The target is a GDSL-type esterase/lipase family protein from Nocardia.

Target sequence: MRPQLAAVFVMGKIQRLRAGGCFPTVPLPPDQAEHIYSGVEAVNALLATRAVAHGATFVDVYPASIGHDACAPEDIRWSEGLFPNSPAQPLHANAVGHHNEALILIEAIRRNT

Starting minibinder: QDFADALSSVLDDDDEVYVYDDDDDDDDRDIVAVEFQLGDLTVRVYGPKDDDGEPDLDTAVVQVYRKQ

Modelled complex:
Amino acid sequence: MRPQLAAVFVMGKIQRLRAGGCFPTVPLPPDQAEHIYSGVEAVNALLATRAVAHGATFVDVYPASIGHDACAPEDIRWSEGLFPNSPAQPLHANAVGHHNEALILIEAIRRNT
Amino acid sequence: QDFADALSSVLDDDDEVYVYDDDDDDDDRDIVAVEFQLGDLTVRVYGPKDDDGEPDLDTAVVQVYRKQ
């Protein structure tokens, strides 16, 4: 049995904070929150470009994540705030986030293989 | 563990999700993979180990193989 490589994908990042943040719910000053917001967008743009350069498909999870950043209510956020209510690291994807990333990845694989 | 559990929740009950560590002795990185089946495809998600023992999705690459 000899498996054949069919496709390569690069996972993008979900939104961690909305533009300007939500002080004091997530207690970052607006300029620091803006830096995180713009940084995630910049990294996603870089990853998308690198995926194309290497013949890989970029899995863009960011659009679906809008509205689910750390500023969102606990039951719908995909990223934790600075004081997480779960074992996830601050501003990292939580269990809800991983569930949605898995769904998006599986759909992308089905579409592109 | 969170991502492997997420995959198990969205896959068919008979599909298996494996998490395995690369035994590479390189001290700079522990590369970990989550592997699962999707029909006739084998999917591997690779990345540096995060604090939960799963691939760090911020740097993850996904490789998809088809059975011959």
């Amino acid at each position: 049995m000899r498996p054949q490589l069919a496709a390569v994908f690069v996972m993008g990042k979900i939104q961690r904070l909305r533009a300007g943040g939500c002080f004091p719910t997530v207690p970052l000053p607006p300029d620091q929150a803006e830096h995180i917001y713009s940084g995630v967008e910049a990294v996603n743009a870089l990853l998308a470009t690198r995926a194309v350069a290497h013949g890989a498909t970029f899995v863009d999870v960011y659009p679906a994540s809008i509205g689910h950043d750390a500023c969102a209510p606990e039951d719908i956020r995909w990223s934790e705030g600075l004081f997480p209510n779960s074992p996830a690291q601050p501003l990292h994807a939580n269990a809800v986030g991983h569930h949605n990333e898995a769904l998006i990845l599986i759909e992308a694989i089905r579409r592109n293989t | 563990q969170d991502f492997a559990d997420a995959l198990s929740s969205v896959l068919d009950d008979d599909d298996e999700v494996y998490v395995y560590d690369d035994d590479d002795d390189d001290d700079d990185r522990d590369i970990v993979a989550v592997e699962f089946q999707l029909g006739d495809l084998t999917v591997r998600v690779y990345g540096p180990k995060d604090d939960d023992g799963e691939p760090d999705l911020d740097t993850a690459v996904v490789q998809v193989y088809r059975k011959q």

The structures here are computed, not measured, and so is every effect on binding, which reflects how a structure prediction model judges the interface.

The first design puts leucine in place of the binder's Val10 and tryptophan in place of Val62, and the predicted effect is strongly negative. Val10, on helix 1, originally touches target Leu103, while Val62, on strand 4, pairs its backbone with target Phe9 and rests against Phe9, Met11 and Leu105. The variant cannot be placed reliably on the target. Crowding by tryptophan is plausible, but either swap could be responsible. The starting sequence remains the baseline.

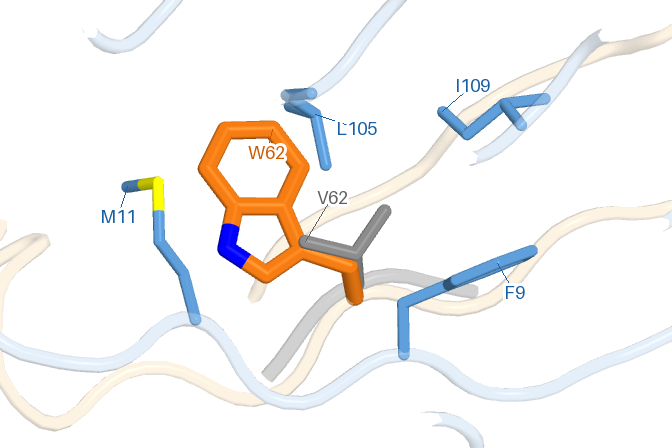
Tryptophan (orange) in place of binder Val62 (gray), with target Phe9, Met11, Leu105 and Ile109 in blue. Each close-up shows one of several predicted models, with close polar atoms joined by dashes; only those that persist from model to model count as bonds in the text.

With alanine in place of Val19 and methionine in place of Leu57, predicted binding is essentially unchanged. Position 19, on strand 1, has no consistent target contact in either form. Loop residue 57 trades target Glu101 for Met11, a reasonable hydrophobic partner, without apparent benefit. Neither swap is kept.

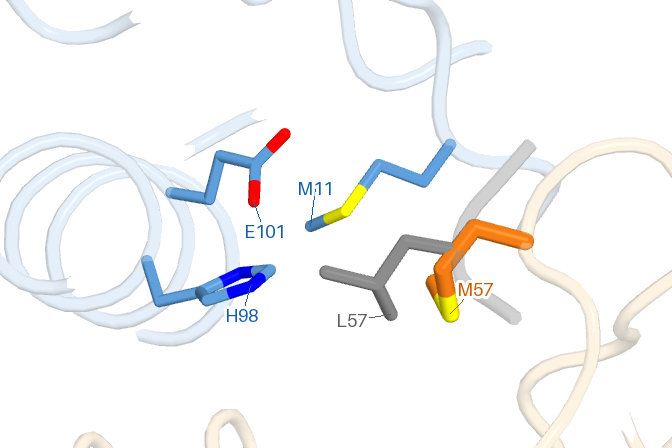
Methionine in place of Leu57, with target Met11, His98 and Glu101.

Glutamine in place of Asp2 and isoleucine in place of Tyr65 also leave predicted binding about level. Gln2 sits more firmly against target Ala95 and His98, but on strand 4 the smaller Ile65 reaches only Pro3, where tyrosine also covers Gln4 and Leu5. The gain and loss may cancel, and the baseline stands.

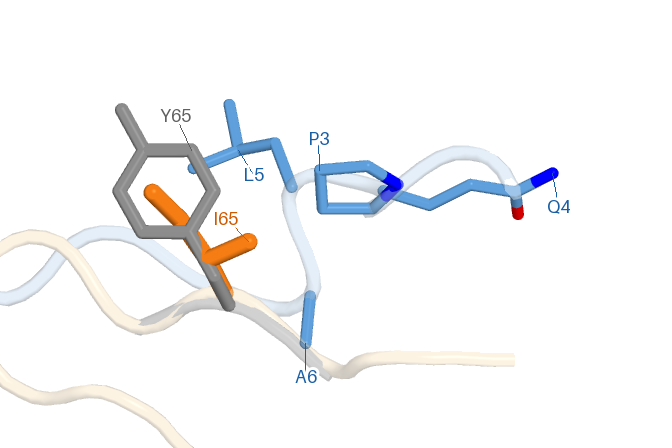
Isoleucine in place of Tyr65, with target Pro3, Gln4, Leu5 and Ala6.

A design with tyrosine in place of Phe3 and glutamine in place of Leu38 is inferior by the score and is dropped. Phe3 on helix 1 lies against target His98 and Ala102, and Leu38 on strand 2 against Ile106, Ile109 and Arg110. Their replacements only graze these surfaces. Both swaps add polarity against a largely nonpolar helix face, which probably explains the loss.

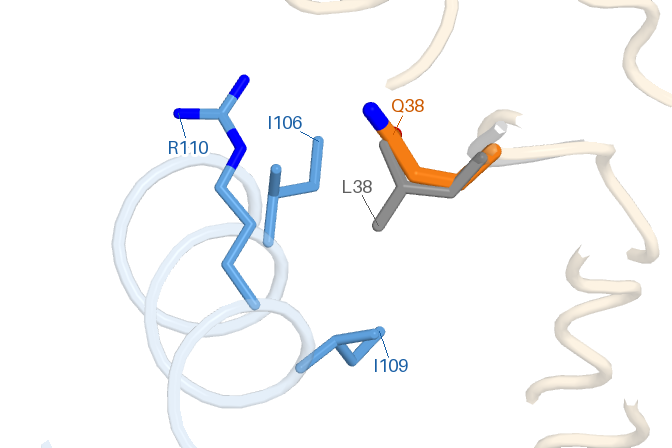
Glutamine in place of Leu38, with target Ile106, Ile109 and Arg110.

Isoleucine in place of Leu7, on its own, improves predicted binding. This helix 1 residue keeps its contact with target Ala102 and adds Ile106, which binder Val10 now reaches too. Binder Arg66 also gains a hydrogen bond to the backbone of target Thr113. Since leucine and isoleucine are isomers, the benefit probably comes from shape, with the earlier branch seating the helix better. This becomes the baseline.

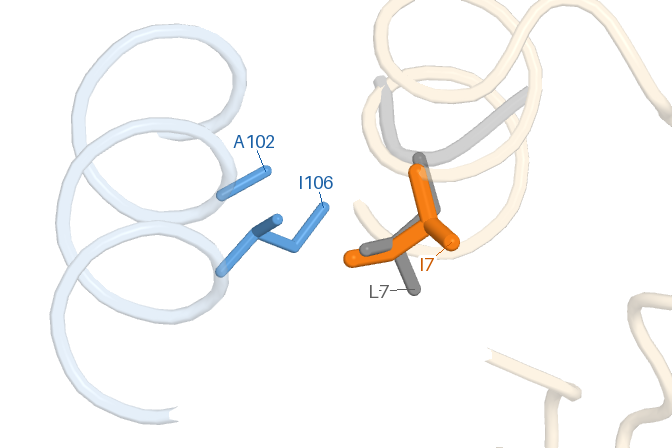
Isoleucine in place of Leu7, with target Ala102 and Ile106.

Next come proline in place of Thr59 and histidine in place of Tyr65, and the predicted effect is positive. Thr59 has no lasting contact, whereas proline meets target Gly12, Lys13 and Leu47 and may stiffen the loop leading into strand 4. Neighbouring Asp58 gains a hydrogen bond to the backbone of target Ile14. His65 covers the same residues as tyrosine. The contacts point toward proline, though it is not tested alone, and both swaps are carried forward.

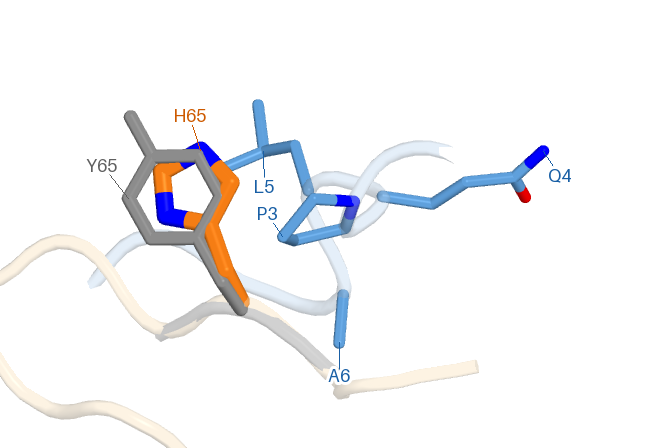
Histidine in place of Tyr65, with target Pro3, Gln4, Leu5 and Ala6.

Predicted binding is reduced with glutamine in place of Val10 and methionine in place of Arg66. Gln10 retains target Ile106 but loses Leu103, a nonpolar patch likely ill suited to an amide. Met66 keeps strand 4 paired with target Gln4 and touches Ala6, but gives up the hydrogen bond to Thr113. Either loss could matter, and neither swap is adopted.

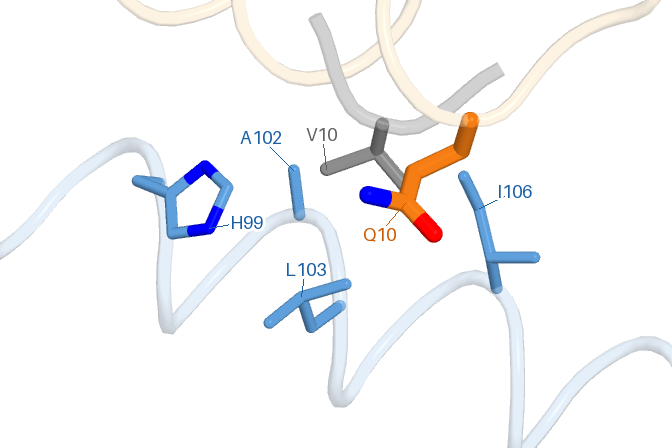
Glutamine in place of Val10, with target His99, Ala102, Leu103 and Ile106.

Lysine in place of Gln1, glycine in place of Ser9 and histidine in place of Leu57 have a roughly neutral predicted effect. The binder's N-terminus loosens against target Ala95, helix 1 loses its hydrogen bond from position 9 to His99, and residue 57 stays marginal. These contacts appear dispensable, but the baseline is retained.

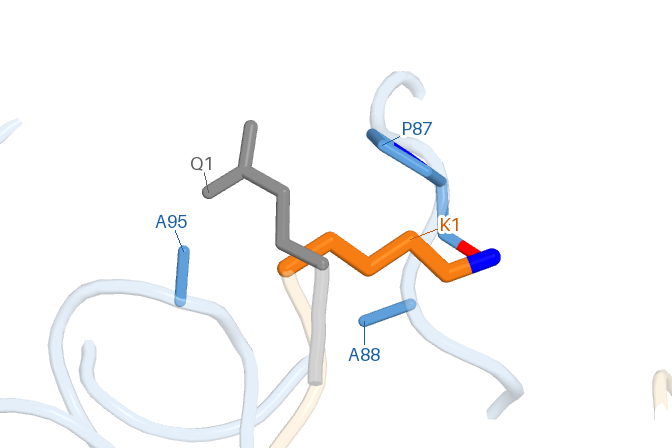
Lysine in place of Gln1, with target Pro87, Ala88 and Ala95.

Asparagine in place of Asp50 and tryptophan in place of Val64 give a design that is far inferior by the score and is discarded. Asn50, in a loop, settles against target Gln89. Trp64 keeps valine's side-chain partners, target Ala7, Phe9 and Ile109, and adds Thr113. However, its backbone hydrogen bonds to Ala6 and Ala7 disappear, as does the one from binder Arg66 to Gln4. The bulky ring probably pries the paired strands apart.

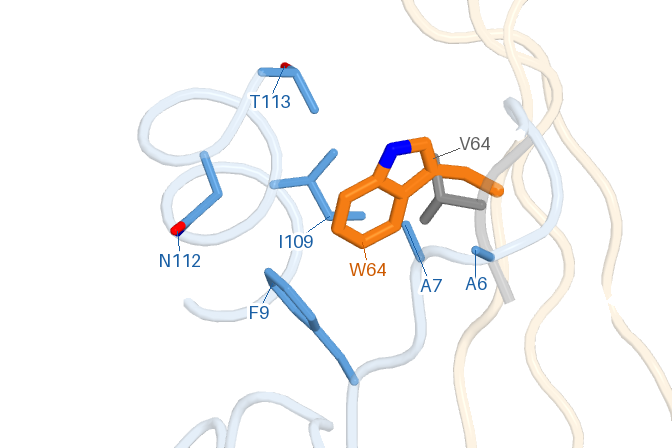
Tryptophan in place of Val64, with target Ala6, Ala7, Phe9, Ile109, Asn112 and Thr113.

With threonine in place of Asp58 and tryptophan in place of His65, predicted binding hardly moves. Asp58 forms salt bridges with target Lys13 and Arg16 but also lies near the negative Glu101. Threonine gives up both attraction and repulsion, perhaps an even trade, and hydrogen bonds to Arg16. Trp65 covers the same residues as histidine. The baseline stays.

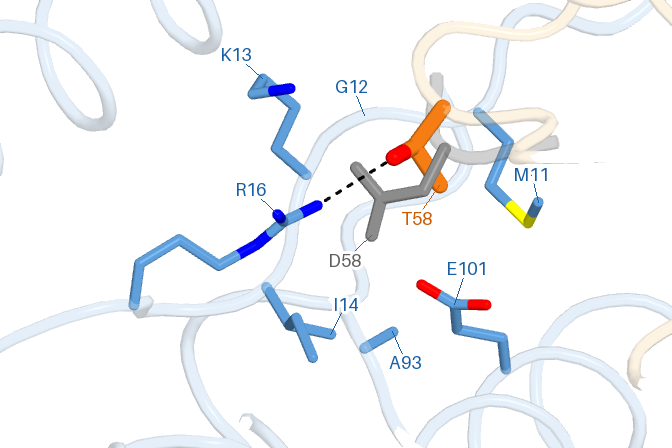
Threonine in place of Asp58, with target Met11, Gly12, Lys13, Ile14, Arg16, Ala93 and Glu101.

Tyrosine in place of Asp50, alone, leaves predicted binding about the same. Aspartate only brushes target Gln89, while tyrosine lies against Gln89 and His92 and hydrogen bonds to His98 and the Ala93 backbone. The richer contacts do not explain the flat result, and the swap is not taken up here.

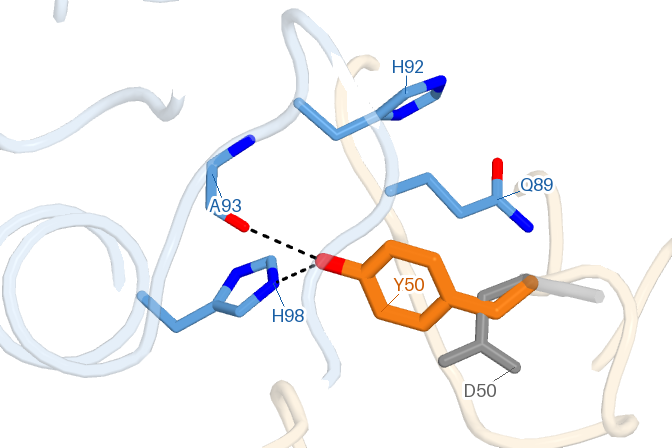
Tyrosine in place of Asp50, with target Gln89, His92, Ala93 and His98.

The predicted effect is negative for asparagine in place of Val10, methionine in place of Leu41 and histidine in place of Arg66. Asn10 still touches target Leu103 and Ile106, but presents a polar group to them. Met41, on strand 3, keeps its contact with Thr113, while His66 loses arginine's hydrogen bond there. Positions 10 and 66 again change together, so their effects cannot be separated. All three swaps are dropped.

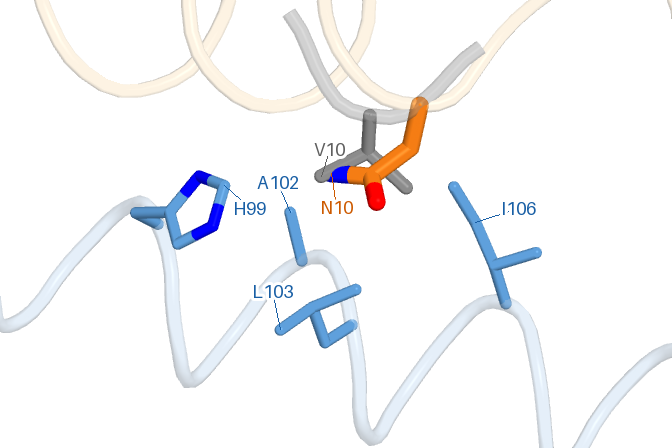
Asparagine in place of Val10, with target His99, Ala102, Leu103 and Ile106.

Methionine in place of Leu57 and glutamate in place of Ala60 make a design that is superior by the score. Glu60 preserves strand 4's backbone pairing with target Met11 and adds a salt bridge to Lys13. Nearby, binder Asp56 gains a hydrogen bond to target His98, and Pro59 meets Met11 and Glu101. Met57 makes little contact and brought no gain in its earlier pairing, so glutamate is the likelier contributor. Both enter the baseline.

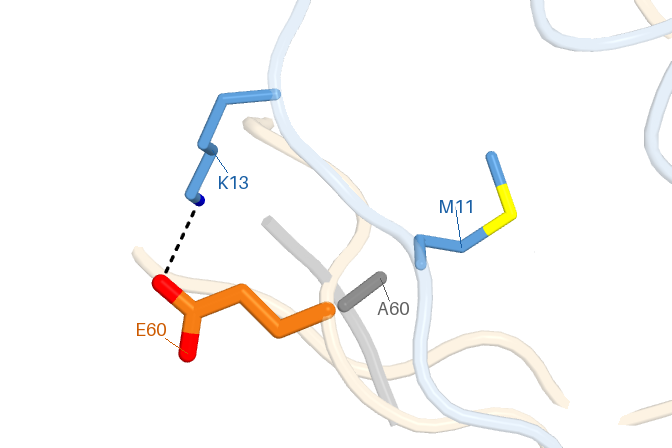
Glutamate in place of Ala60, with target Met11 and Lys13.

Tyrosine in place of Gln1, glutamine in place of Met57 and serine in place of Asp58 reduce predicted binding and are not kept. Tyr1 loses an already faint contact, and Gln57 remains peripheral. Ser58 exchanges the salt bridges to target Lys13 and Arg16 for a hydrogen bond to Glu101. That looks costly, but threonine also lacked those bridges and was tolerated, so the cause is uncertain.

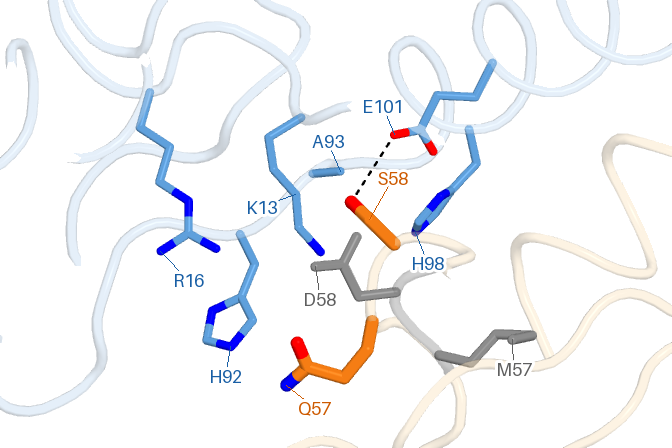
Serine in place of Asp58 and glutamine in place of Met57, with target Lys13, Arg16, His92, Ala93, His98 and Glu101.

For alanine in place of Asp50 and leucine in place of Asp58, predicted binding is about unchanged. Neither new loop residue holds a target contact, so Asp58's salt bridges vanish along with its repulsion from target Glu101. This again suggests the bridges are optional. The baseline keeps both aspartates.

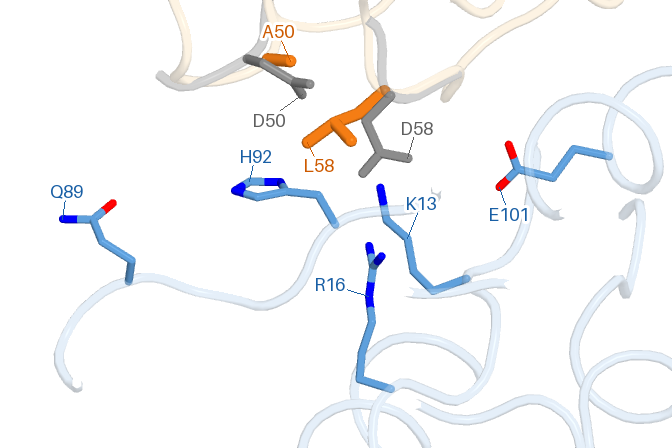
Leucine in place of Asp58 and alanine in place of Asp50, with target Lys13, Arg16, Gln89, His92 and Glu101.

Threonine in place of Asp2, asparagine in place of Asp30 and tyrosine in place of Asp50 improve predicted binding, and all are carried forward. Thr2 merely skims target His98, and loop residue 30 has no stable contact. Tyr50 again meets Gln89, His92 and the Ala93 backbone, now with hydrogen bonds to Arg16 and, through its own backbone, Ser86. Tyrosine alone was neutral earlier, so the gain may depend on the altered loop at 57 and 60, or on removing charge from a very acidic binder.

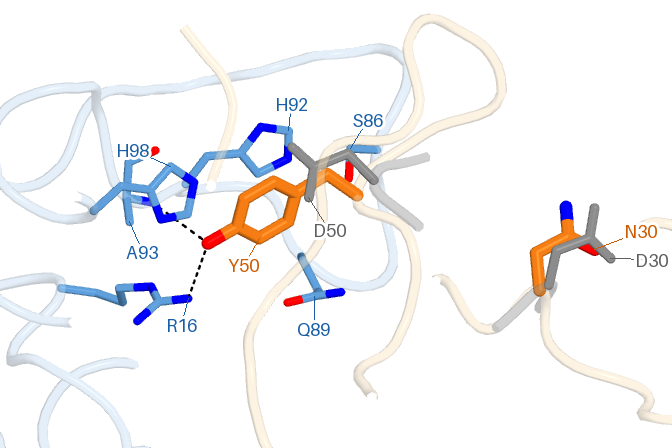
Tyrosine in place of Asp50 and asparagine in place of Asp30, with target Arg16, Ser86, Gln89, His92, Ala93 and His98.

A design with methionine in place of Gln1, serine in place of Glu60 and tryptophan in place of His65 is inferior by the score and is set aside. Met1 and Trp65 keep their predecessors' contacts. Ser60 offers target Lys13 only a hydrogen bond instead of a salt bridge, and binder Tyr50 loses Ser86 and Gln89. Since Trp65 was tolerated before, the lost charge pair is a reasonable suspect.

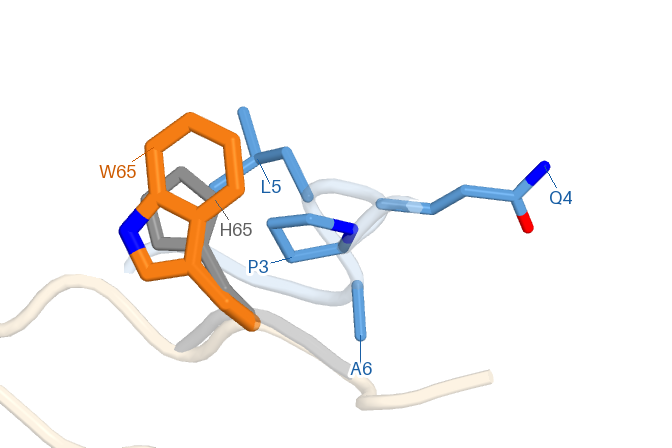
Tryptophan in place of His65, with target Pro3, Gln4, Leu5 and Ala6.

Lysine in place of Ala4 and alanine in place of Asp51 have a negative predicted effect, and the baseline stands. Position 4, on helix 1, has no regular target contact either way. Asp51 lightly touches target Asn85, Ser86 and His92, which alanine does not, and neighbouring Tyr50 loses its bond to Ser86. Asp51 may help position this loop, though an indirect effect of lysine cannot be excluded.

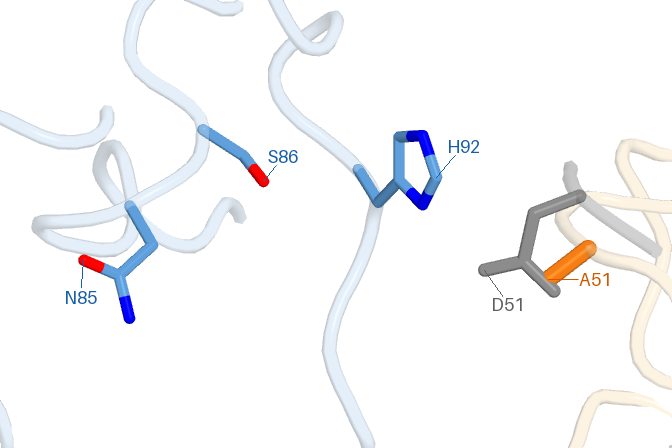
Alanine in place of Asp51, with target Asn85, Ser86 and His92.

The best design overall carries Thr2, Ile7, Asn30, Tyr50, Met57, Pro59, Glu60 and His65. It is far superior to the start by the score, and its interface is modelled with confidence.

Final sequence: QTFADAISSVLDDDDEVYVYDDDDDDDDRNIVAVEFQLGDLTVRVYGPKYDDGEPDMDPEVVQVHRKQ

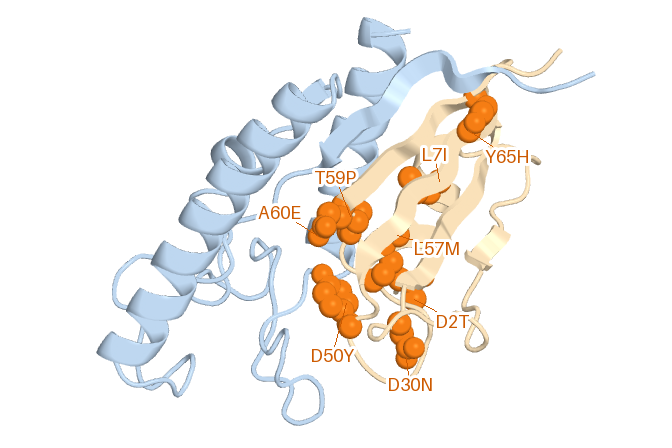
The final complex, with the target pale blue, the binder pale orange and the side chains that differ from the start as orange spheres.

The predictions favor a binder that pairs its strand 4 with the target's strand from Gln4 to Met11, using backbone hydrogen bonds from positions 60, 62, 64 and 66. Compact valines suit 62 and 64, and both designs with tryptophan at one of these sites fare far worse. Position 65 is more permissive, with several ring types covering target Pro3 to Leu5.

Against the target helix from His98 to Arg110, the predictions favor nonpolar side chains: binder Phe3, Ile7, Val10 and Leu38, supported by Leu11, Phe36 and Val43. Polar swaps at 3, 10 and 38 are best avoided, as is replacing Arg66, although none of these is tested alone.

Around the target's loops, the favored combination is proline at binder position 59, glutamate at 60 facing target Lys13, and tyrosine at 50 against Gln89 and His92, with Asp51 retained beside it. Added contacts alone do not ensure better predicted binding, especially when they come at the expense of the strand pairing.